A tyrosine, lying on one helix with a pair of methionines, is the most distinctive residue of this site on a carboxymuconolactone decarboxylase-like domain-containing protein. The site is mostly helical and mixes hydrophobic side chains with charged ones, including an arginine and several lysines.

Target sequence: MTSVNLGEQHPSVYQNLMMLDAGVKAALETAGVDPLLVELVKIRVSQLNGCAFCLRLHTRAALAKGESADRLAVVAAWWESQYFSDKERAALALAEQVTALAVPDRRAWDDGSLTDVQVSAIGWLATVMNAWNRVAITSHYPVAP

The starting design, a 63-residue minibinder: SEEKLRRLFDKFLKERREAGENINEGDFGDEIFEDFAHHAKYFDVSSEASAKKAFDLFINMLF

The predicted pose of the binder on its target:
Amino acid sequence: MTSVNLGEQHPSVYQNLMMLDAGVKAALETAGVDPLLVELVKIRVSQLNGCAFCLRLHTRAALAKGESADRLAVVAAWWESQYFSDKERAALALAEQVTALAVPDRRAWDDGSLTDVQVSAIGWLATVMNAWNRVAITSHYPVAP
Amino acid sequence: SEEKLRRLFDKFLKERREAGENINEGDFGDEIFEDFAHHAKYFDVSSEASAKKAFDLFINMLF
Repeated sequence: MTSVNLGEQHPSVYQNLMMLDAGVKAALETAGVDPLLVELVKIRVSQLNGCAFCLRLHTRAALAKGESADRLAVVAAWWESQYFSDKERAALALAEQVTALAVPDRRAWDDGSLTDVQVSAIGWLATVMNAWNRVAITSHYPVAP
Repeated sequence: SEEKLRRLFDKFLKERREAGENINEGDFGDEIFEDFAHHAKYFDVSSEASAKKAFDLFINMLF
């Protein structure tokens, strides 16, 4: 039984998602969002969605950018750790809200640690990362050693 | 060919580093190329210019 690969069936749609990703990266850079924080958000979203392909890719990218193994080991439980700054905690909370679309009485990420432009850029980052997770999972991307 | 794509990939990385970008694949250089090759198959990579576009989008996604 073969799986359908979304990029193979619709390569122009795949290319447009990559262009959207590039636009989001530009917005993050302009907003002054730390590249390591970008990777933390990508990893956390990928954990929540269970995307092994994206988890491995962005874990490697984070390590290559100088992230520590200890911080990566505990990001899945970031609220239980002192490894993450107020800004990082706000970004991770926002990414979880975008991913789960849960509707709590309060928005945990809205503590003033992020500027409006940073909130918007990180919200777009989480949105696009959710799209990538779904493309990889639906297309059944291999994750072999 | 994959060999030609790898040479272009290595060339484009070198050009980015020479332009002052701090792109460091660490111990994952072969794996990062494999990921690039995965994304590149959805683009026209028959010319250096079109391969450069695919490379630039990939690097923006990863780094």

All structures and outcomes described here are computed, so each verdict rests on a prediction and none on an experiment.

In the starting model, the binder's second helix lays Glu31 against target Arg60, Asp35 against target Leu57, and His38 against target Phe53 and Tyr141. Binder His39, Tyr42 and Phe43 gather around target Tyr14, Gln15 and Met18. The third helix and the chain's end cover a stretch running from target Met18 and Met19 to Ala61 and Lys65.

The first design carries H39V and L62F, and its predicted binding is stronger than that of the start. Binder His39, in the second helix, hydrogen-bonds to target Tyr14 and rests against Tyr14 and Met18, whereas valine keeps only the Met18 contact. In the third helix, Phe62 retains the leucine's contacts with target Leu57 and Ala61 and its backbone hydrogen bond to Lys65, and also reaches Arg60. Binder Phe43 picks up target Tyr14. Broader aromatic packing may outweigh the lost hydrogen bond, but neither mutation can be credited alone. Both are carried forward in the running best.

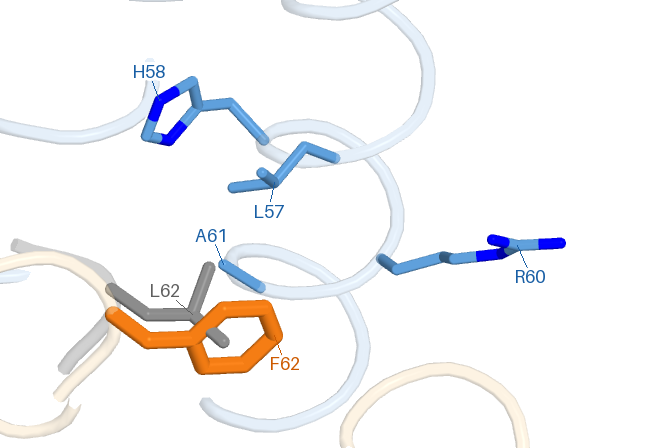
L62F beside target Leu57, His58, Arg60 and Ala61, with the old side chain in gray, the new one in orange and target residues in blue. Only one of the repeated predictions is pictured each time, with dashes for its possible hydrogen bonds; a bond that most other predictions lack is treated as absent in the text.

The second design adds F28L and E31Q, which together are predicted to stabilize the complex. At binder loop position 28, leucine stays against target Arg60 but gives up the phenylalanine's contact with Leu63. Gln31, in the second helix, lies against Arg60 as the glutamate does. Binder Glu34 and Asp35 now form salt bridges with that arginine, so the mutations may let it pair with better-placed carboxylates. Both join the running best.

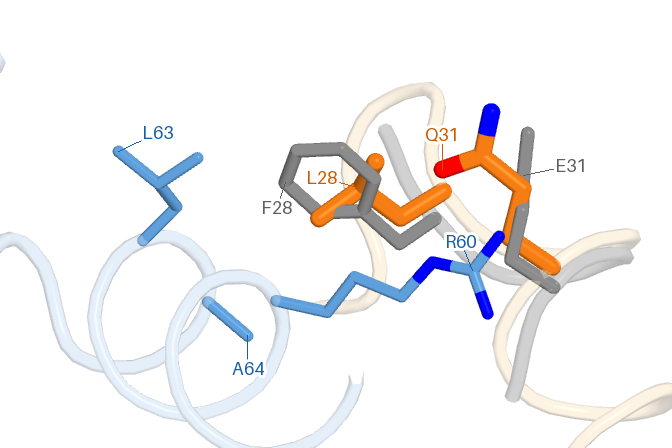
F28L and E31Q with target Arg60, Leu63 and Ala64.

With N24H and Y42D, the third design has much weaker predicted binding than the running best. Binder Asn24, in a loop, only grazes target Ala64. Tyr42, at the end of the second helix, hydrogen-bonds to target Asn5, lies against Gly7, Glu8 and Tyr14, and makes a backbone hydrogen bond to Gln15. The variant cannot be placed reliably on the target, so its contacts are unknown. Trading a large ring for a short acid near target Glu8 is the likelier cause, although the mutations are not tested separately.

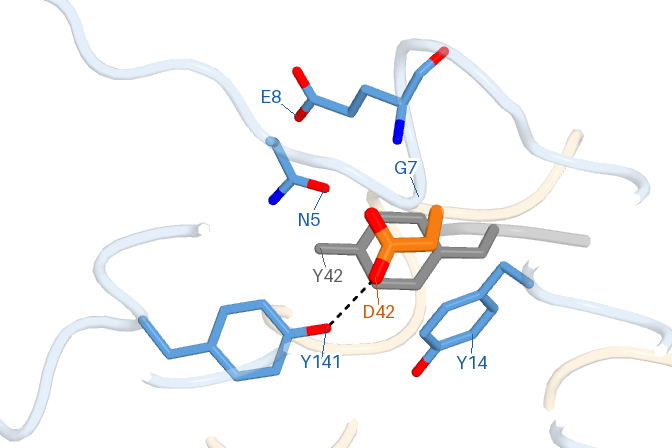
Y42D among target Asn5, Gly7, Glu8, Tyr14 and Tyr141.

M61W, the only mutation in the fourth design, is predicted to destabilize the complex severely. Binder Met61, in the third helix, touches target Met18, Asp21 and Leu57 and forms a backbone hydrogen bond to Lys42. Tryptophan keeps the same packing partners and gains a hydrogen bond to Asp21, but the link to Lys42 disappears. The rigid indole may shift the backbone where a flexible methionine fits without strain.

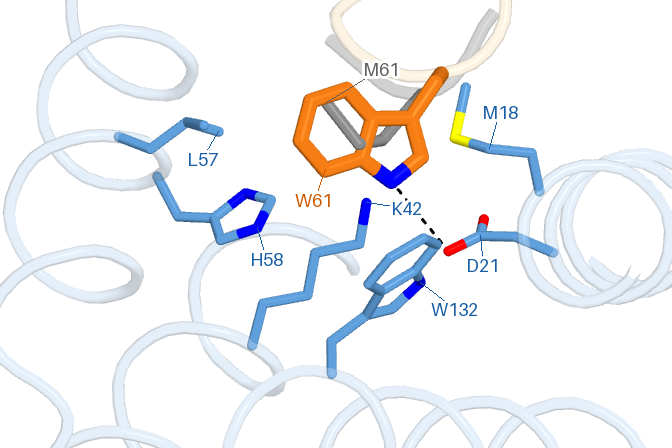
M61W surrounded by target Met18, Asp21, Lys42, Leu57, His58 and Trp132.

The fifth design combines Y42F with F62D, and predicted binding is far weaker. No dependable arrangement of the complex emerges. Phenylalanine at binder position 42 lacks the hydroxyl that presumably bonds to target Asn5, while aspartate at position 62 puts a charge where a ring lies against target Leu57, Arg60 and Ala61. Either change could be costly, and this design does not show whether the hydroxyl alone matters.

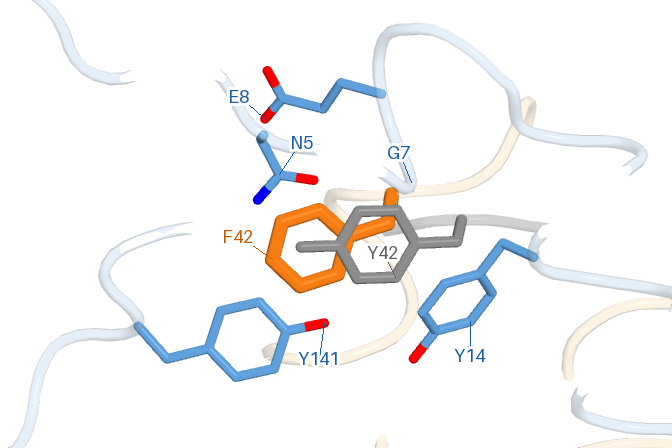
Y42F with target Asn5, Gly7, Glu8, Tyr14 and Tyr141.

In the sixth design, K41P is predicted to destabilize the complex greatly. Binder Lys41 has no persistent contact with the target, yet the proline variant has no reliable binding position. Proline lacks the amide hydrogen that a helix uses for bonding, and it probably distorts the end of the second helix, which presents His38 and Tyr42 and leads into Phe43.

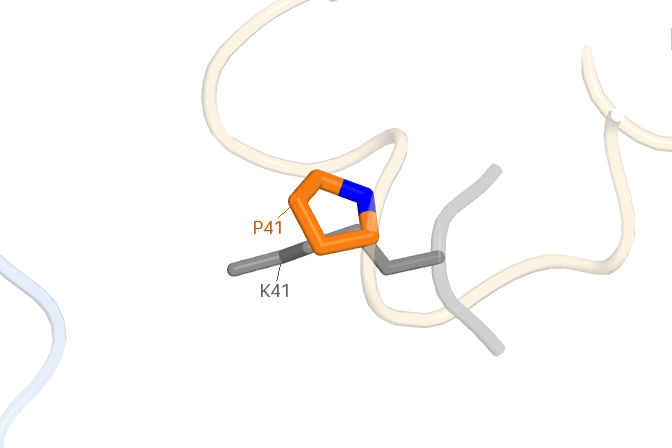
K41P in the binder, with no target residue near enough to be drawn.

The seventh design, F43Y with F62L, shows much weaker predicted binding. Binder Phe43, in the loop after the second helix, lies against target Tyr14, Gln15 and Met18, and the more polar tyrosine loses Met18. Returning position 62 to leucine removes its contact with target Arg60 while preserving the others. Elsewhere, binder Leu28 gains target Ala64, but binder Glu34 loses its salt bridge, Met61 leaves target Leu57, and Phe63 loses its backbone hydrogen bond to target Lys65. Reduced packing at either mutated position could contribute.

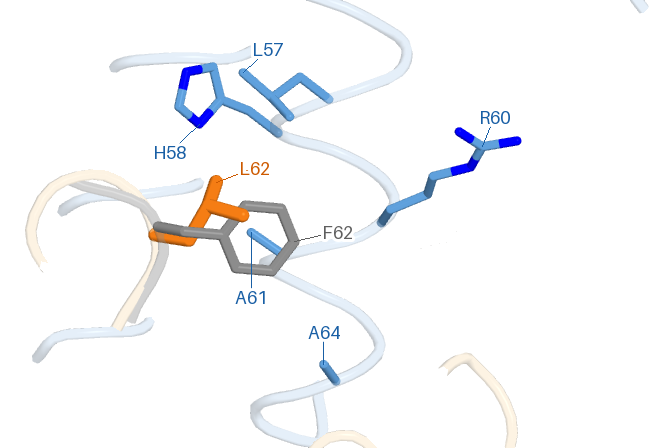
F62L next to target Leu57, His58, Arg60, Ala61 and Ala64.

The eighth design introduces K53R, and predicted binding is far weaker than for the running best. Neither lysine nor arginine at this position in the third helix contacts the target consistently, and the charge is unchanged. Binder Met61 trades target Leu57 for Trp132, Glu34 loses its salt bridge to target Arg60, and Phe63 leaves target Ala64. These indirect shifts do not readily explain so large an effect.

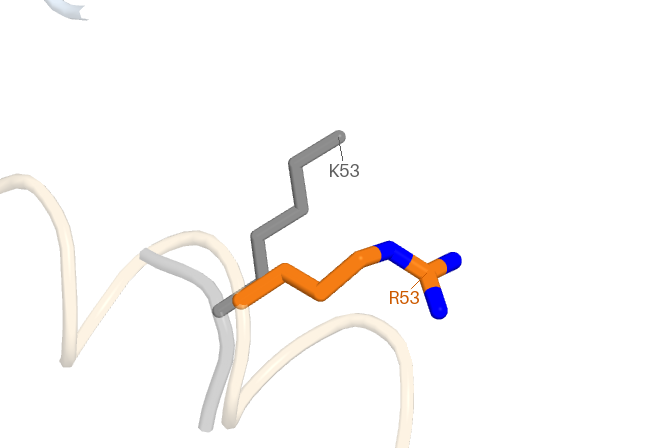
K53R in the binder, with no target residue within drawing range.

E25M, in the ninth design, is predicted to stabilize the complex. Binder position 25 lies in a loop, and neither glutamate nor methionine holds a lasting contact with the target. The only contact changes are losses: the salt bridge from binder Glu34 to target Arg60, and the packing of binder Met61 against target Met18. The contacts therefore do not account for the gain. E25M is carried forward in the running best.

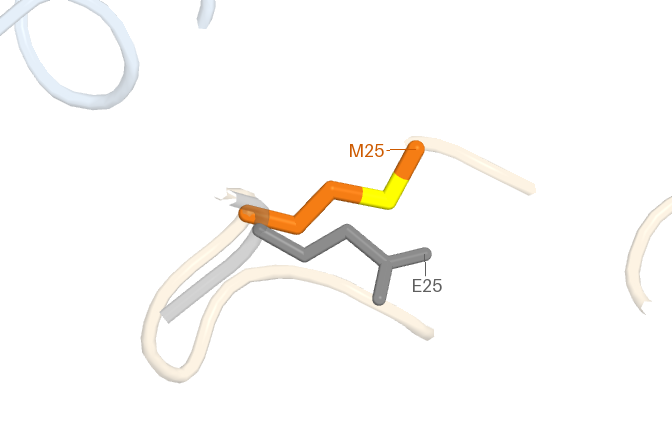
E25M in the binder, with no target residue close enough to appear.

The tenth design applies K41P to this updated sequence, and predicted binding is much weaker. As before, the lysine has no regular partner on the target and the proline variant cannot be positioned with confidence. The repeat supports the inference that the binder's backbone shape matters here.

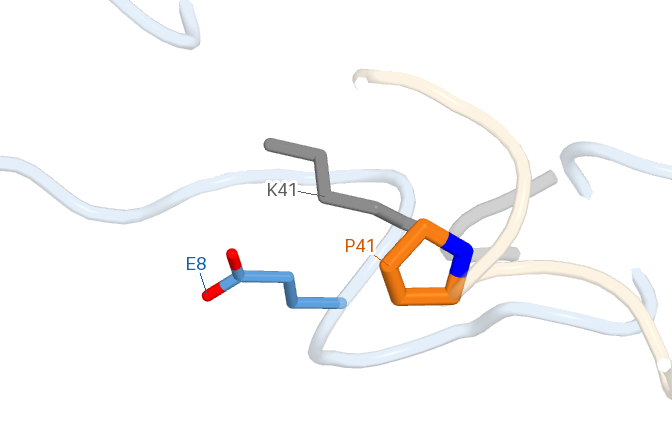
K41P near target Glu8, with the variant laid onto the earlier design's pose.

The eleventh design pairs K41P with M61W and is predicted to destabilize the complex sharply. In the running best, binder Met61 touches target Asp21 and Leu57 and keeps its backbone hydrogen bond to Lys42, but the variant yields no trustworthy structure for comparison. Proline alone is enough to produce such a result, so the tryptophan's share is unknown.

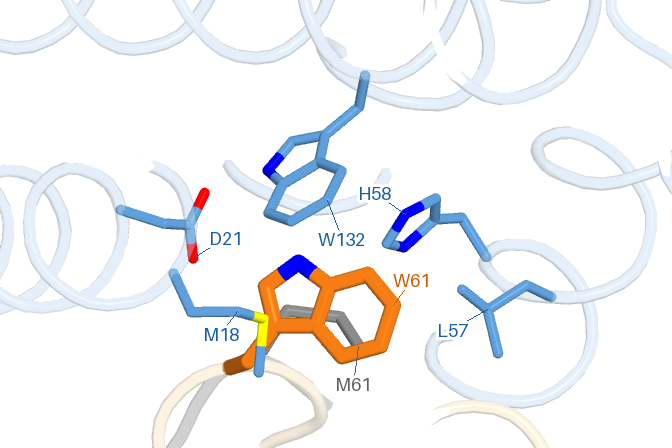
M61W with target Met18, Asp21, Leu57, His58 and Trp132.

N22D, the twelfth design's mutation, leaves predicted binding essentially unchanged. Neither asparagine nor aspartate at this binder loop position engages the target steadily, although binder Met61 regains target Met18. A side chain of similar size seems to be tolerated here despite the added charge. The running best keeps Asn22.

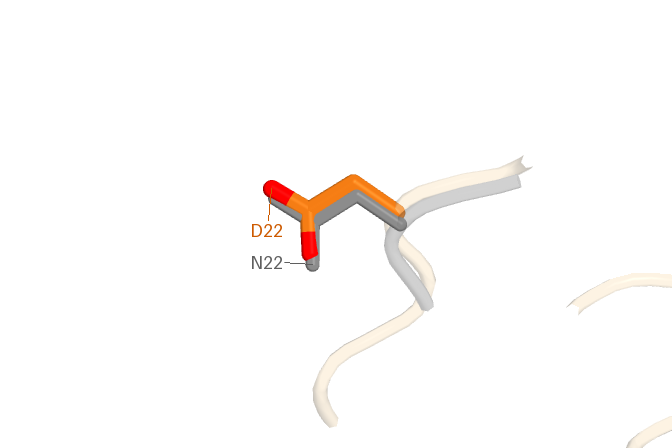
N22D in the binder, with no target residue near enough to show.

The thirteenth design makes M61W alone, now in the presence of Met25, and predicted binding is weaker. Tryptophan keeps the methionine's contacts with target Asp21 and Leu57, adds Met18, and again gains a hydrogen bond to Asp21 while losing the backbone bond to Lys42. Binder Leu57 also parts from target Met18, and binder Asn60 from target Ala22. The penalty is smaller than in the fourth design, but both results suggest that the bulky ring unsettles the third helix.

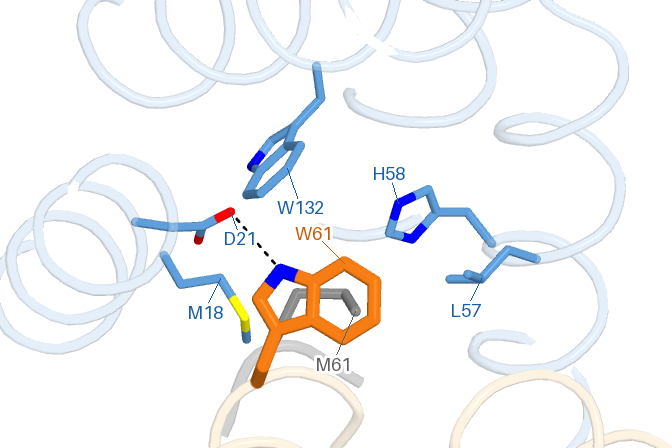
M61W amid target Met18, Asp21, Leu57, His58 and Trp132.

Together, K41P and N60D give the fourteenth design far weaker predicted binding. Binder Asn60, in the third helix, rests on target Ala22 and has a backbone hydrogen bond to Lys25. An aspartate might in principle suit that lysine, but the modelled complex is too uncertain to reveal its contacts. With the proline present, N60D cannot be judged.

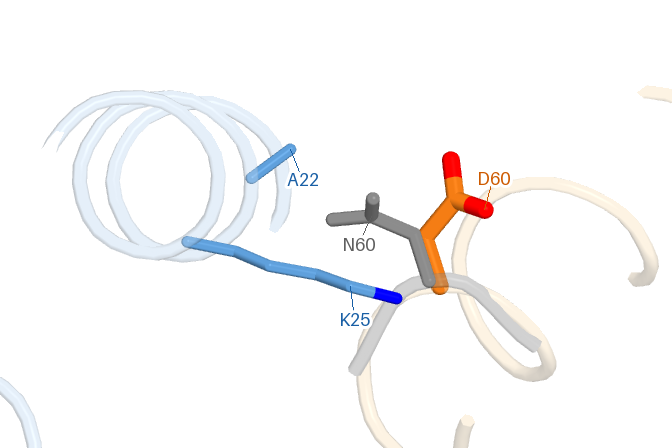
N60D beside target Ala22 and Lys25.

The fifteenth design carries H38S, which is predicted to destabilize the complex by a wide margin. Binder His38 projects from the second helix onto target Phe53 and Tyr141, whereas serine only brushes Phe53. Binder Asn60 also loses target Ala22, and Met61 shifts from target Leu57 to Met18 and Trp132. Serine is probably too short to replace a flat ring against these aromatic residues.

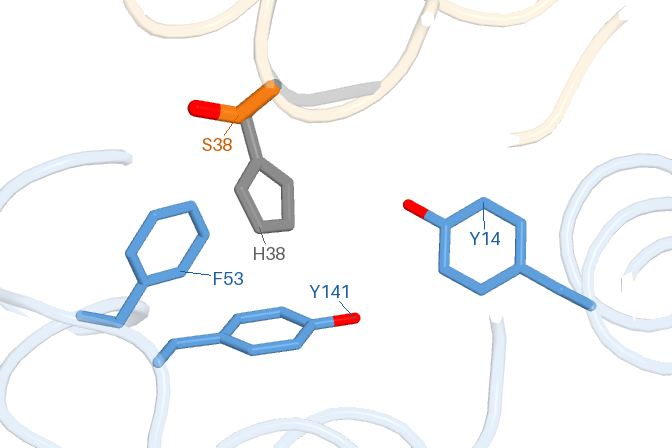
H38S with target Tyr14, Phe53 and Tyr141.

Combining K41P and Y42V in the sixteenth design makes predicted binding much weaker. Valine has neither the ring nor the hydroxyl of binder Tyr42, which engages target Asn5, Gly7, Glu8 and Tyr14, and its branched side chain is less suited to a helix. However, the variant has no credible placement on the target, as with K41P alone, so the valine's own cost is unresolved.

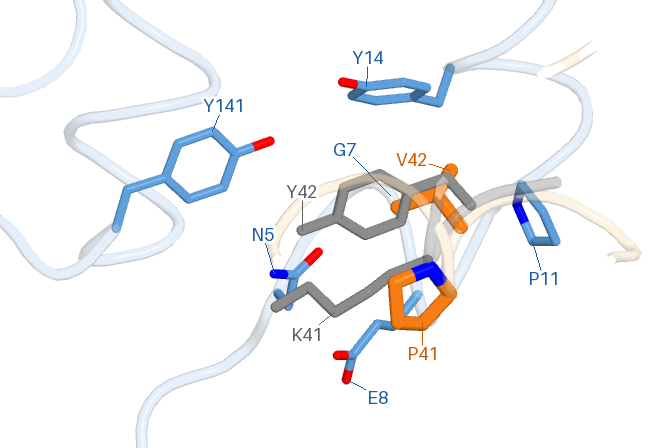
Y42V and K41P near target Asn5, Gly7, Glu8, Pro11, Tyr14 and Tyr141.

In the seventeenth design, F43M is predicted to destabilize the complex severely. Methionine at this binder loop position keeps the contacts with target Tyr14 and Gln15 but loses Met18, as tyrosine does in the seventh design. Other contacts rearrange too: binder Leu28 gains target Leu63, Asn60 moves from target Ala22 to Lys25, Met61 moves from target Leu57 to Met18, and Phe63 loses its backbone hydrogen bond to target Lys65. Hydrophobicity alone appears insufficient, and a nonpolar ring may be best at spanning target Tyr14 and Met18.

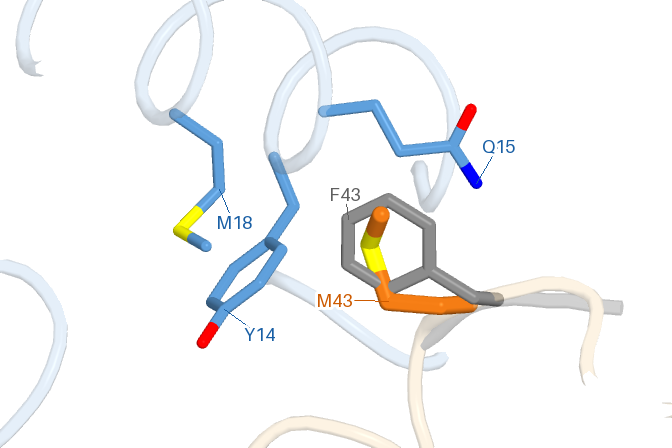
F43M against target Tyr14, Gln15 and Met18.

The best design overall is the ninth, which carries E25M, F28L, E31Q, H39V and L62F. Its predicted binding is far stronger than that of the start, and its interface is modelled with confidence.

Final sequence: SEEKLRRLFDKFLKERREAGENINMGDLGDQIFEDFAHVAKYFDVSSEASAKKAFDLFINMFF

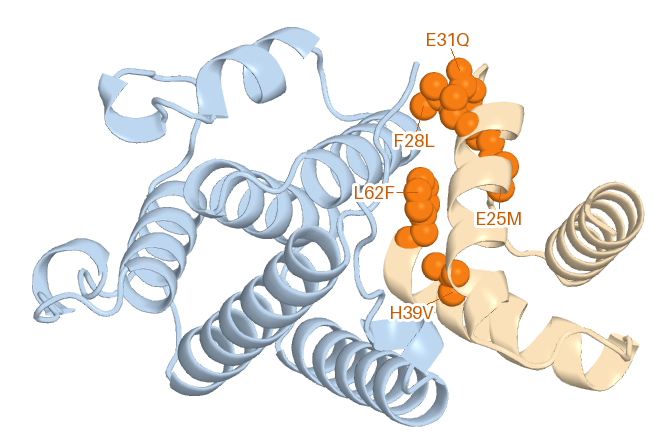
The whole final complex, with the target in pale blue, the binder in pale orange and the side chains that differ from the start as orange spheres.

Against this target, the predictions favor a binder with a cluster of rings around the end of its second helix. His38 covers target Phe53 and Tyr141, and Phe43 spans target Tyr14, Gln15 and Met18, with single mutations supporting both. Tyr42 packs beside target Tyr14 and hydrogen-bonds to Asn5, although it is only ever changed alongside another residue. In the third helix, the predictions favor a flexible methionine at position 61, with its backbone hydrogen bond to target Lys42, and a phenylalanine at position 62 over target Leu57, Arg60 and Ala61. Binder Leu28 and Gln31 lie against the same arginine while Asp35 pairs with its charge. The preferences for Phe62, Val39, Leu28 and Gln31 come from paired mutations, and the benefit of Met25 has no evident structural explanation.

The predictions disfavor proline at binder position 41, serine at 38, methionine at 43 and tryptophan at 61, as well as arginine at 53 for reasons that are unclear. Aspartate in place of the ring at 42 or 62 is also best avoided, though that evidence comes only from combined mutations. Above all, the modelled complexes favor an intact second helix that holds its rings against the target's aromatic residues and leads Phe43 onto target Met18.